# Mutating a minibinder against a DUF1579 protein

The target is a DUF1579 domain-containing protein from Armatimonadota. Its site combines a tryptophan-bearing helix, nearby strands and loops, and a hydrophobic N-terminal helix.

Target sequence: MRNSILSVLLVFSAALSVAQEDPSLMMPPPPELNQLWFLLGDFEGPIKMSMNPGAPPLETQAKVKAVKTLGGMWLELFHSFDMEGTEMTGRMLLTYEPSKKKYVSYWFDSAAPGAMTMTGSVKGQTLIMISDPVEMPGMSGKVTFRATWSMKSATDVKFVLEMKTAGKWGVFIESVYSRK

The starting binder is a helical protein of 75 residues: MSLTFGEAVSAFNFLADKPPEQRIKELFEFSGHFGSEVLKEAAEILKEALENGEDFEEVYEEIYEELEEASKLEQ

A model of the two together, with the target as the first chain:
Amino acid sequence: MRNSILSVLLVFSAALSVAQEDPSLMMPPPPELNQLWFLLGDFEGPIKMSMNPGAPPLETQAKVKAVKTLGGMWLELFHSFDMEGTEMTGRMLLTYEPSKKKYVSYWFDSAAPGAMTMTGSVKGQTLIMISDPVEMPGMSGKVTFRATWSMKSATDVKFVLEMKTAGKWGVFIESVYSRK
Amino acid sequence: MSLTFGEAVSAFNFLADKPPEQRIKELFEFSGHFGSEVLKEAAEILKEALENGEDFEEVYEEIYEELEEASKLEQ
């Protein structure tokens, strides 16, 4: 017996009544943001960072929190991890830009001033973002980063950050974040 | 934080190719993580359908269509 179809309809009717009272003076958040639902919440997990060529990766624990912000128009991600006794932090503002048909993000961190801009798309349960070219200390010319978030289960999101070197993508950071 | 109907639709799309028991389990987990009564109710309907030998895929699609219609009215 399907007792709960009525319950879904009742919740739906209540939401409709509230939503239809406001005059439409503002654009609603892009519905494409709904595809990023799997990023929302509090996560933690191990990360591997390949900071120095030829050296073993640094392994540490990271935390990520993602919330809706600015009236639901954006997602904001708060990253932190310990690097040899120093807390490193980063923040990302993420939305969808309808005129460009792309997700856009701005990344800021405690290691340097400035922002990294990325654009990308969603396919299935995967968000892929590619940065504008940036200059990195110790690198010849500009480099590009590719960030990939993949939902693996109700609790796990895989993250991979790649850096393009000599025309090829190589893993720079990887982790599996689990919901707290 | 509670999911919108559009976000619930996205969760249903994510789960659509998983075995029925896994879909039910993950919907309950999502409902707990997000405090979503909509996902909890959906999981309960699907669990009952599976236990009663109903056509699981038909029930899943019916709930999906209700969520999808609700998400259009949120816009």

All structures and outcomes here are computed predictions, with nothing measured in a lab. Each mutant is made from the binder's running best and compared with it.

## 1. F14N

Binder F14, in helix 1, rests against target W37, Q125 and M151. Is the F14N mutant predicted to bind more strongly?

No, it appears comparable, and F14 stays. N14 hydrogen-bonds to target W37 and, through its backbone, Q125. These bonds may offset the lost hydrophobic contact.

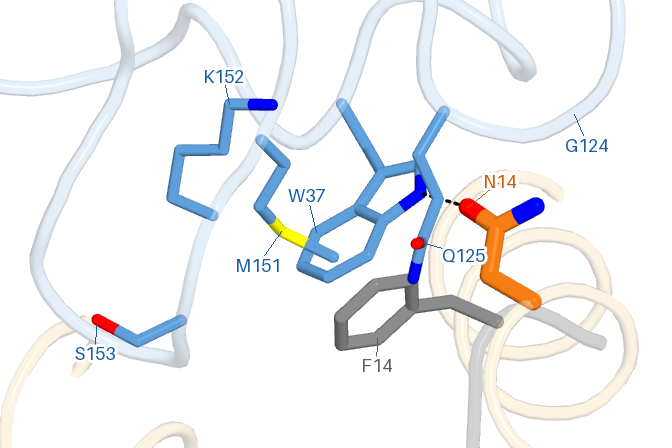
F14N beside target W37, Q125 and M151, with the old side chain gray, the new one orange and target residues blue. Each close-up shows one of several predicted models, with close polar atoms joined by dashes; the text follows the consensus of the predictions, so the two can differ.

## 2. E48I

Binder E48, in helix 3, has no steady target contact. What is the predicted binding outcome of E48I?

Binding is essentially unchanged, and E48 stays. Isoleucine finds no partner either, suggesting that this position contributes little.

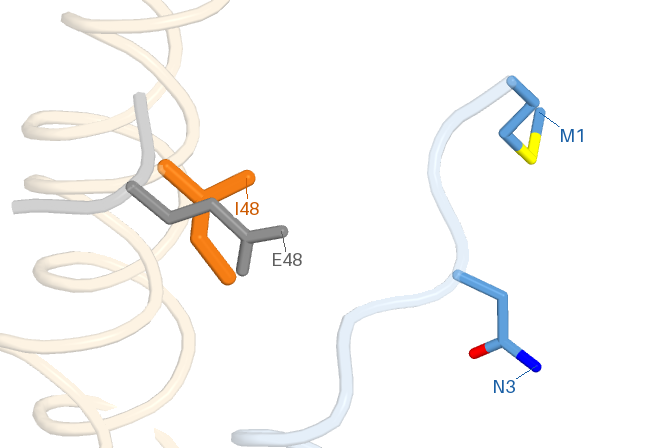
E48I with target M1 and N3.

## 3. F14E and E66Y

Binder F14 meets target W37, Q125 and M151, while E66, in binder helix 4, touches target I5. How do F14E and E66Y affect the modelled bound state?

It is greatly destabilised, and the pair is dropped. The binder cannot be placed reliably. Burying a charge beside target W37 and M151 could be costly, but neither mutation is tested alone.

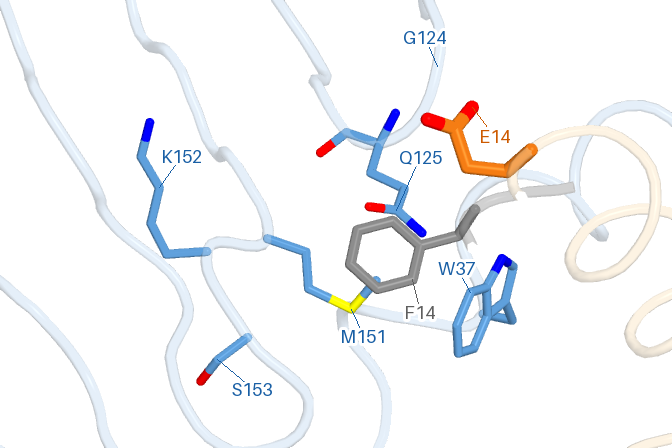
F14E with target W37, Q125 and M151.

## 4. H33F

Binder H33, in helix 2, lies against target R179. Does H33F represent an improvement in predicted binding?

Yes, and it becomes the running best. F33 keeps that contact and adds target T155. Its flat, nonpolar ring probably covers the long arginine side chain and neighbouring threonine better.

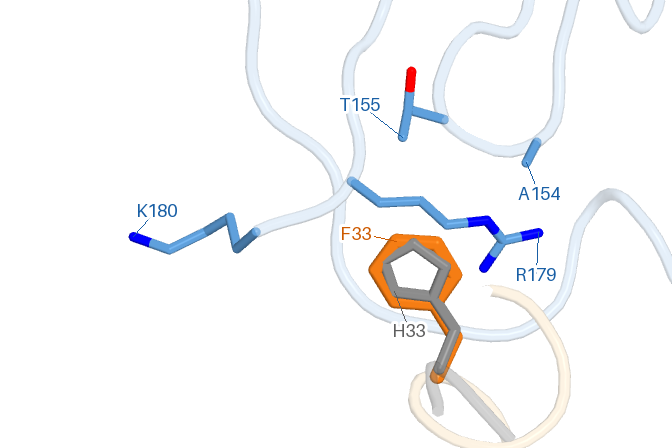
H33F with target T155 and R179.

## 5. F30R and F33A

In binder helix 2, F30 contacts target W37, M151 and A154, and F33 covers target T155 and R179. Is the mutant with F30R and F33A predicted to bind more strongly?

No, it appears to bind far more weakly and is discarded. No dependable arrangement of the complex emerges. Putting charge into a hydrophobic patch and removing a ring may both contribute.

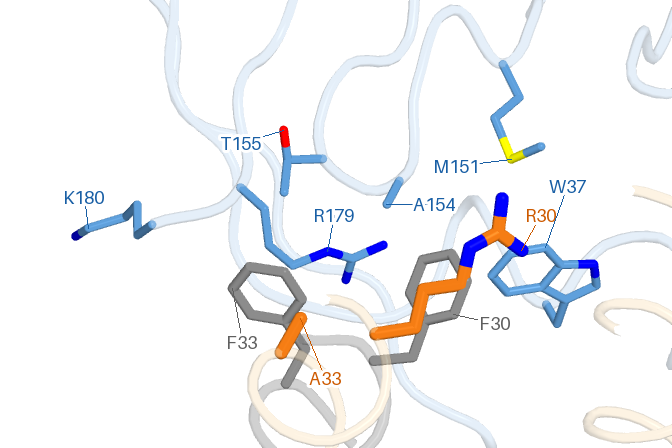
F30R and F33A with target W37, M151, A154, T155 and R179.

## 6. F33L

Binder F33 sits against target T155 and R179. What binding outcome is expected from F33L?

Predicted binding is impaired, so F33 stays. Leucine reaches target A154 and R179 but misses T155, and binder E26 loses target A154. Hydrophobicity alone seems insufficient here without the ring's breadth.

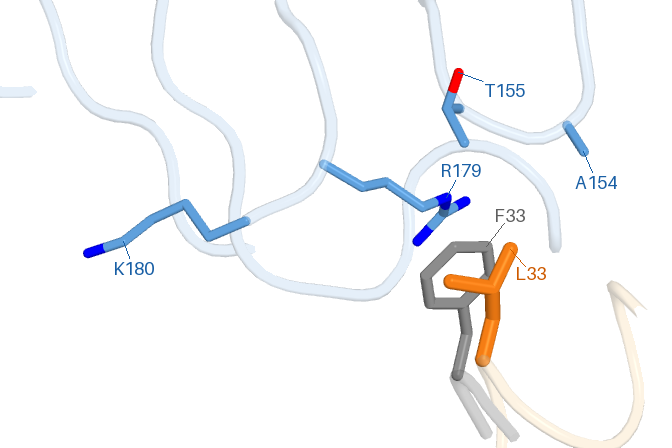
F33L with target A154, T155 and R179.

## 7. E62Q

In the running best, E62 of helix 4 only grazes target R2, N3 and L6. What impact does E62Q have on the computed bound state?

It is about the same, and E62 stays. Glutamine makes no steady contact, so the charge here seems dispensable.

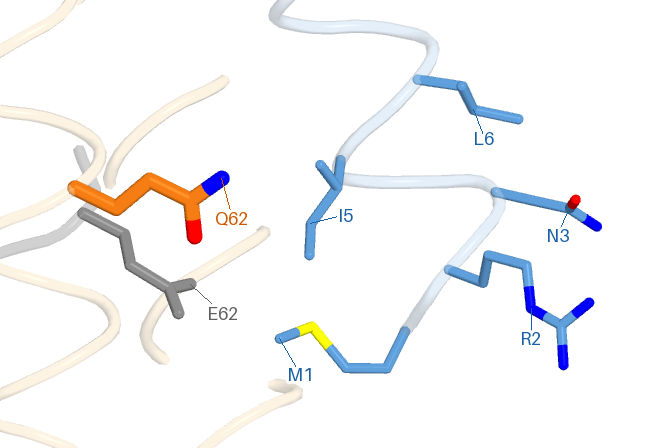
E62Q with target R2, N3 and L6.

## 8. M1Q and F30L

Binder M1, in the opening loop, has no steady partner, while binder F30 meets target W37, M151 and A154. Do M1Q and F30L improve predicted binding?

Yes, and both are carried forward. Q1 brushes target K68, and L30 keeps target W37 and A154. Binder S10 and E26 gain hydrogen bonds to target Q125 and A154 respectively, while binder F14 trades target W37 for S153. The smaller leucine may let the helices settle closer, though its effect is not isolated.

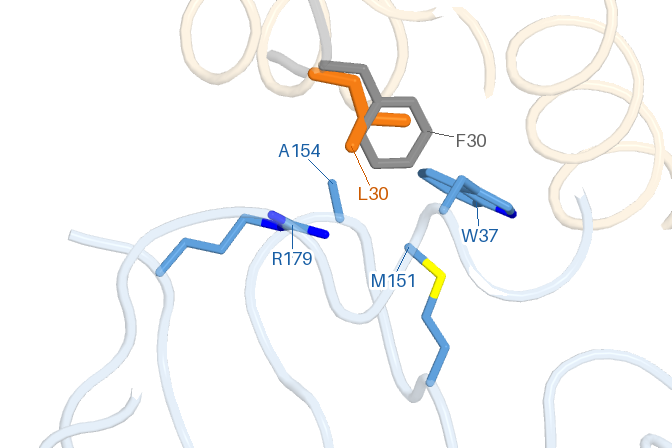
F30L with target W37, M151 and A154.

## 9. F14I and L30W

Binder F14 now touches target Q125, M151 and S153, and binder L30 touches target W37 and A154. Are F14I and L30W predicted to strengthen binding?

No, it appears far weaker, and neither is kept. Both new side chains reach target W37 and M151, but the binder shifts and its S10 loses hydrogen bonds to target N34 and Q125, gaining one to W37. The bulky new tryptophan may wedge the binder out of place, although F14I could share responsibility.

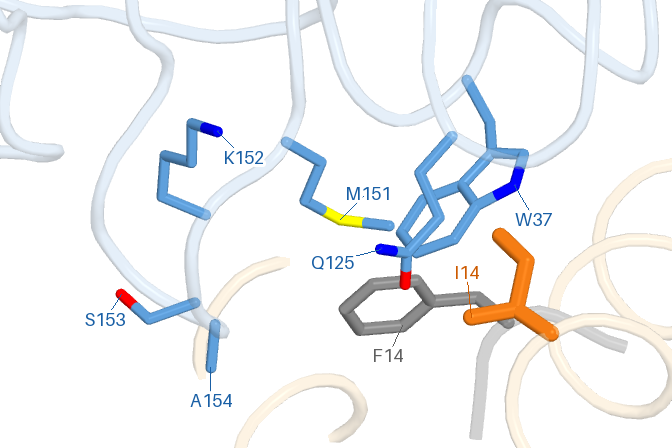
F14I with target W37, Q125, M151 and S153.

## 10. S10G

Binder S10, in helix 1, touches target W37 and hydrogen-bonds to target Q125 and the N34 backbone. How does predicted binding fare with S10G?

It improves, giving a new running best. Glycine keeps only the backbone bond to target Q125. Binder F14 gains target K152, while binder F33 loses target K180. Removing the side chain may allow a closer fit that outweighs the lost contacts.

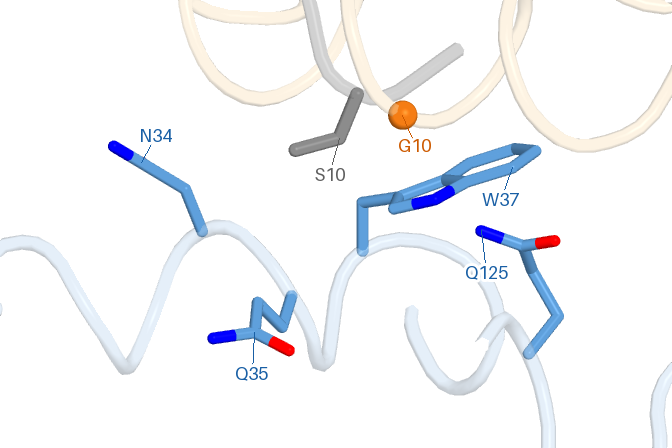
S10G with target N34, W37 and Q125.

## 11. E7D

Binder E7, in helix 1, lies along target N34 and W37 and forms a salt bridge with K68. What does E7D do to the modelled bound state?

It destabilises it greatly, so E7 stays. Aspartate retains the salt bridge and target W37 but loses N34, as does binder T4. Since the charge is preserved, glutamate's extra reach probably matters.

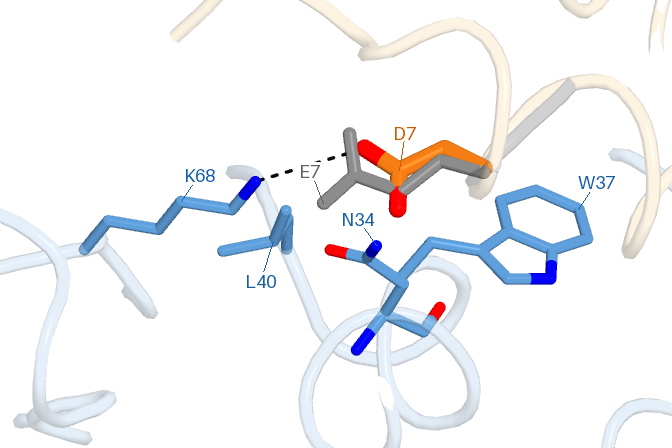
E7D with target N34, W37 and K68.

## 12. A8Q and N13D

In binder helix 1, A8 has no steady partner and N13 skims target Q125. Do A8Q and N13D represent a predicted improvement?

Yes, and both join the running best. Their own contacts are unchanged, although binder Q1 now rests on target K68 and the backbone of binder S2 hydrogen-bonds to it. Contacts at the mutated positions do not explain the gain.

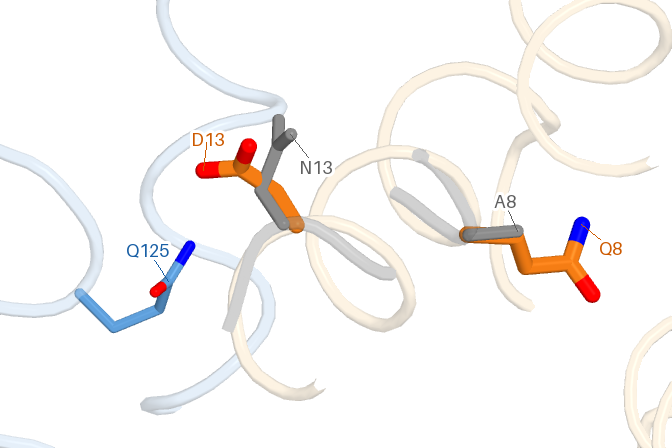
N13D and A8Q with target Q125.

## 13. A11W and E66I

Binder A11, in helix 1, sits against target W37, while binder E66 lightly touches target N3 and L6. Is the mutant with A11W and E66I expected to bind more strongly?

No, predicted binding is far weaker, and both are dropped. W11 reaches target W37, M151, A154 and R179, and I66 meets target L9. However, the binder moves, losing its hydrogen bonds from G10 and E26. Crowding at position 11 is a plausible but unisolated cause.

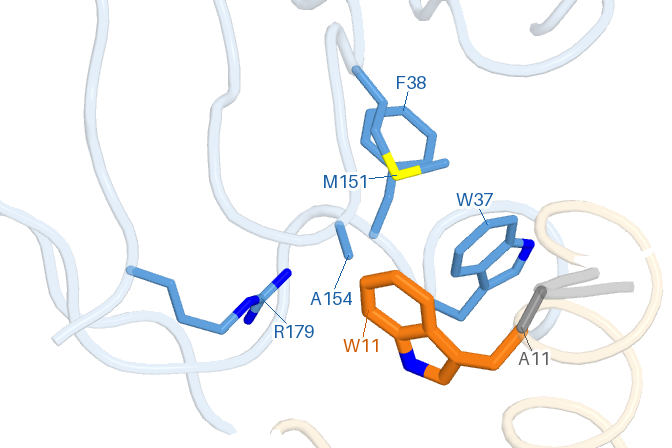
A11W with target W37, M151, A154 and R179.

## 14. E26I and A70F

Binder E26, in helix 2, touches target A154 and hydrogen-bonds to its backbone; binder A70, in helix 4, has no steady contact. What outcome is predicted for E26I with A70F?

Binding is severely impaired, and neither is kept. I26 still touches target A154 but cannot supply the side-chain hydrogen bond. F70 meets target L6, L9, L10 and S13. The lost bond may outweigh this new packing, or F70 may itself be harmful.

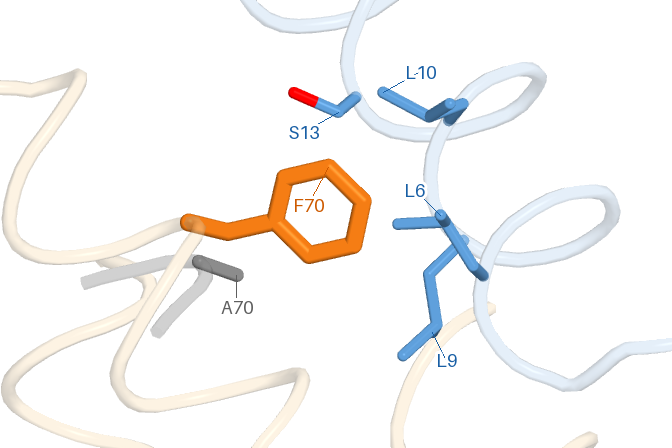
A70F with target L6, L9, L10 and S13.

## 15. L30Y

Binder L30 nestles against target W37 and A154. How does L30Y affect the computed bound state?

It is strongly destabilised, so L30 stays. Tyrosine adds target M151, but binder G10 and E26 lose their hydrogen bonds. Those bonds were also absent with F30, suggesting that a ring here holds the surfaces apart.

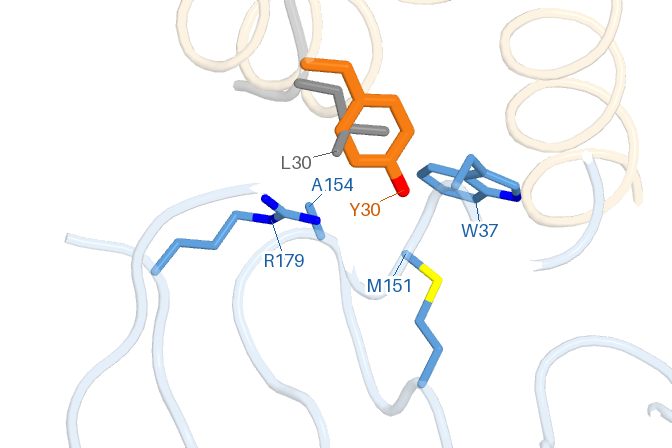
L30Y with target W37, M151 and A154.

## 16. F33E

Binder F33 now spans target T155, R179 and K180. Is F33E an improvement in predicted binding?

No, it is a large regression, and F33 stays. Glutamate forms a salt bridge with target R179 but gives up T155 and K180. A charge pair apparently cannot replace the ring's broad coverage.

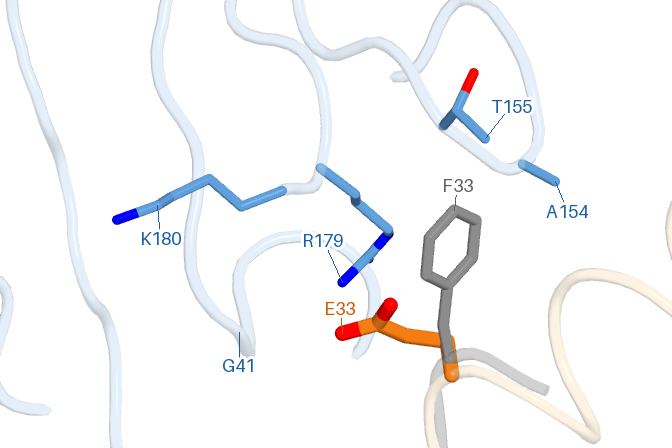
F33E with target T155, R179 and K180.

## 17. E62M

In the current running best, E62 forms a salt bridge with target R2. Is the E62M mutant predicted to bind more strongly?

No, it appears comparable and is not kept. Methionine finds no steady partner, the binder shifts, and its E54 and V59 also lose target R2. This suggests that contacts with R2 add little.

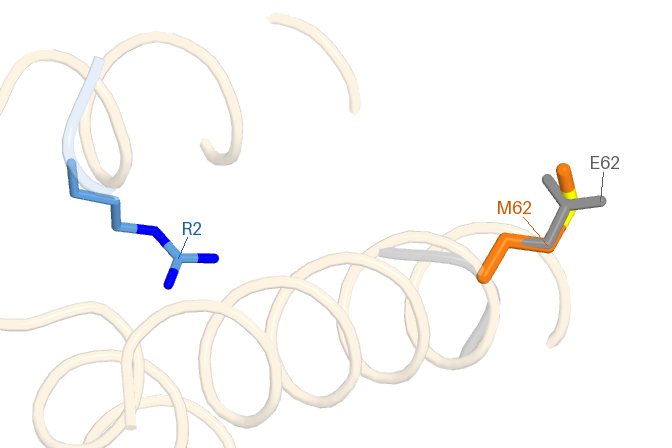
E62M with target R2.

## 18. D13N and F33N

Binder D13 grazes target Q125, while binder F33 covers target T155, R179 and K180. What is the predicted binding outcome of D13N with F33N?

Binding is greatly impaired, and both are dropped. N13 keeps its faint contact, while N33 retains only target R179. Losing the ring probably hurts, as in the other mutants at 33, but the reversal at 13 may contribute.

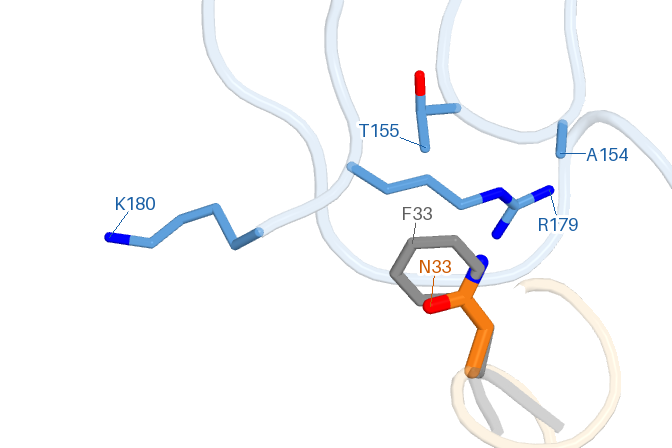
F33N with target T155, R179 and K180.

## What this target wants from a binder

The overall best is mutant 12, carrying M1Q, A8Q, S10G, N13D, F30L and H33F. Its interface is confidently modelled, and it is predicted to bind far better than the start.

Its sequence: QSLTFGEQVGAFDFLADKPPEQRIKELFELSGFFGSEVLKEAAEILKEALENGEDFEEVYEEIYEELEEASKLEQ

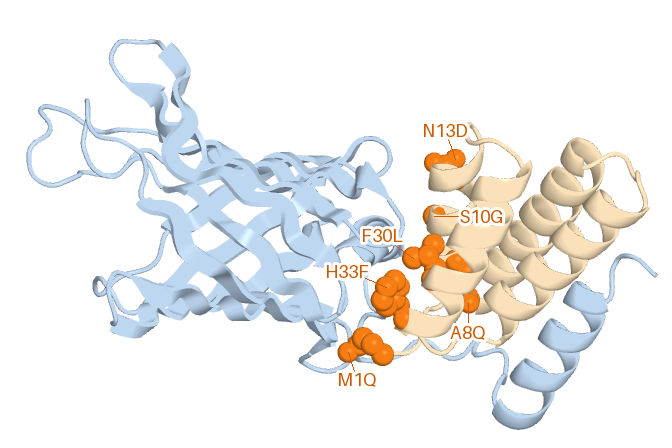
The final complex, with the target pale blue, the binder pale orange and side chains that differ from the start as orange spheres.

The predictions favor binder helices 1 and 2 fitting closely around target W37, A154 and R179. On the binder, they favor glutamate's length at 7, glycine at 10, a compact leucine at 30 and phenylalanine's broad ring at 33. Paired mutations more tentatively support a small residue at 11 and a hydrogen-bond acceptor at 26. Position 14 accepts phenylalanine or asparagine, at least in the starting design. Binder F34 touches target W37, L40 and R179 but is untested.

The predictions disfavor shortening binder E7, replacing the ring at 33, or adding bulk at 30 and probably 11. Extra contacts bring no predicted benefit in mutants that lose the hydrogen bonds to target Q125 and A154, and salt bridges to target R2 appear dispensable.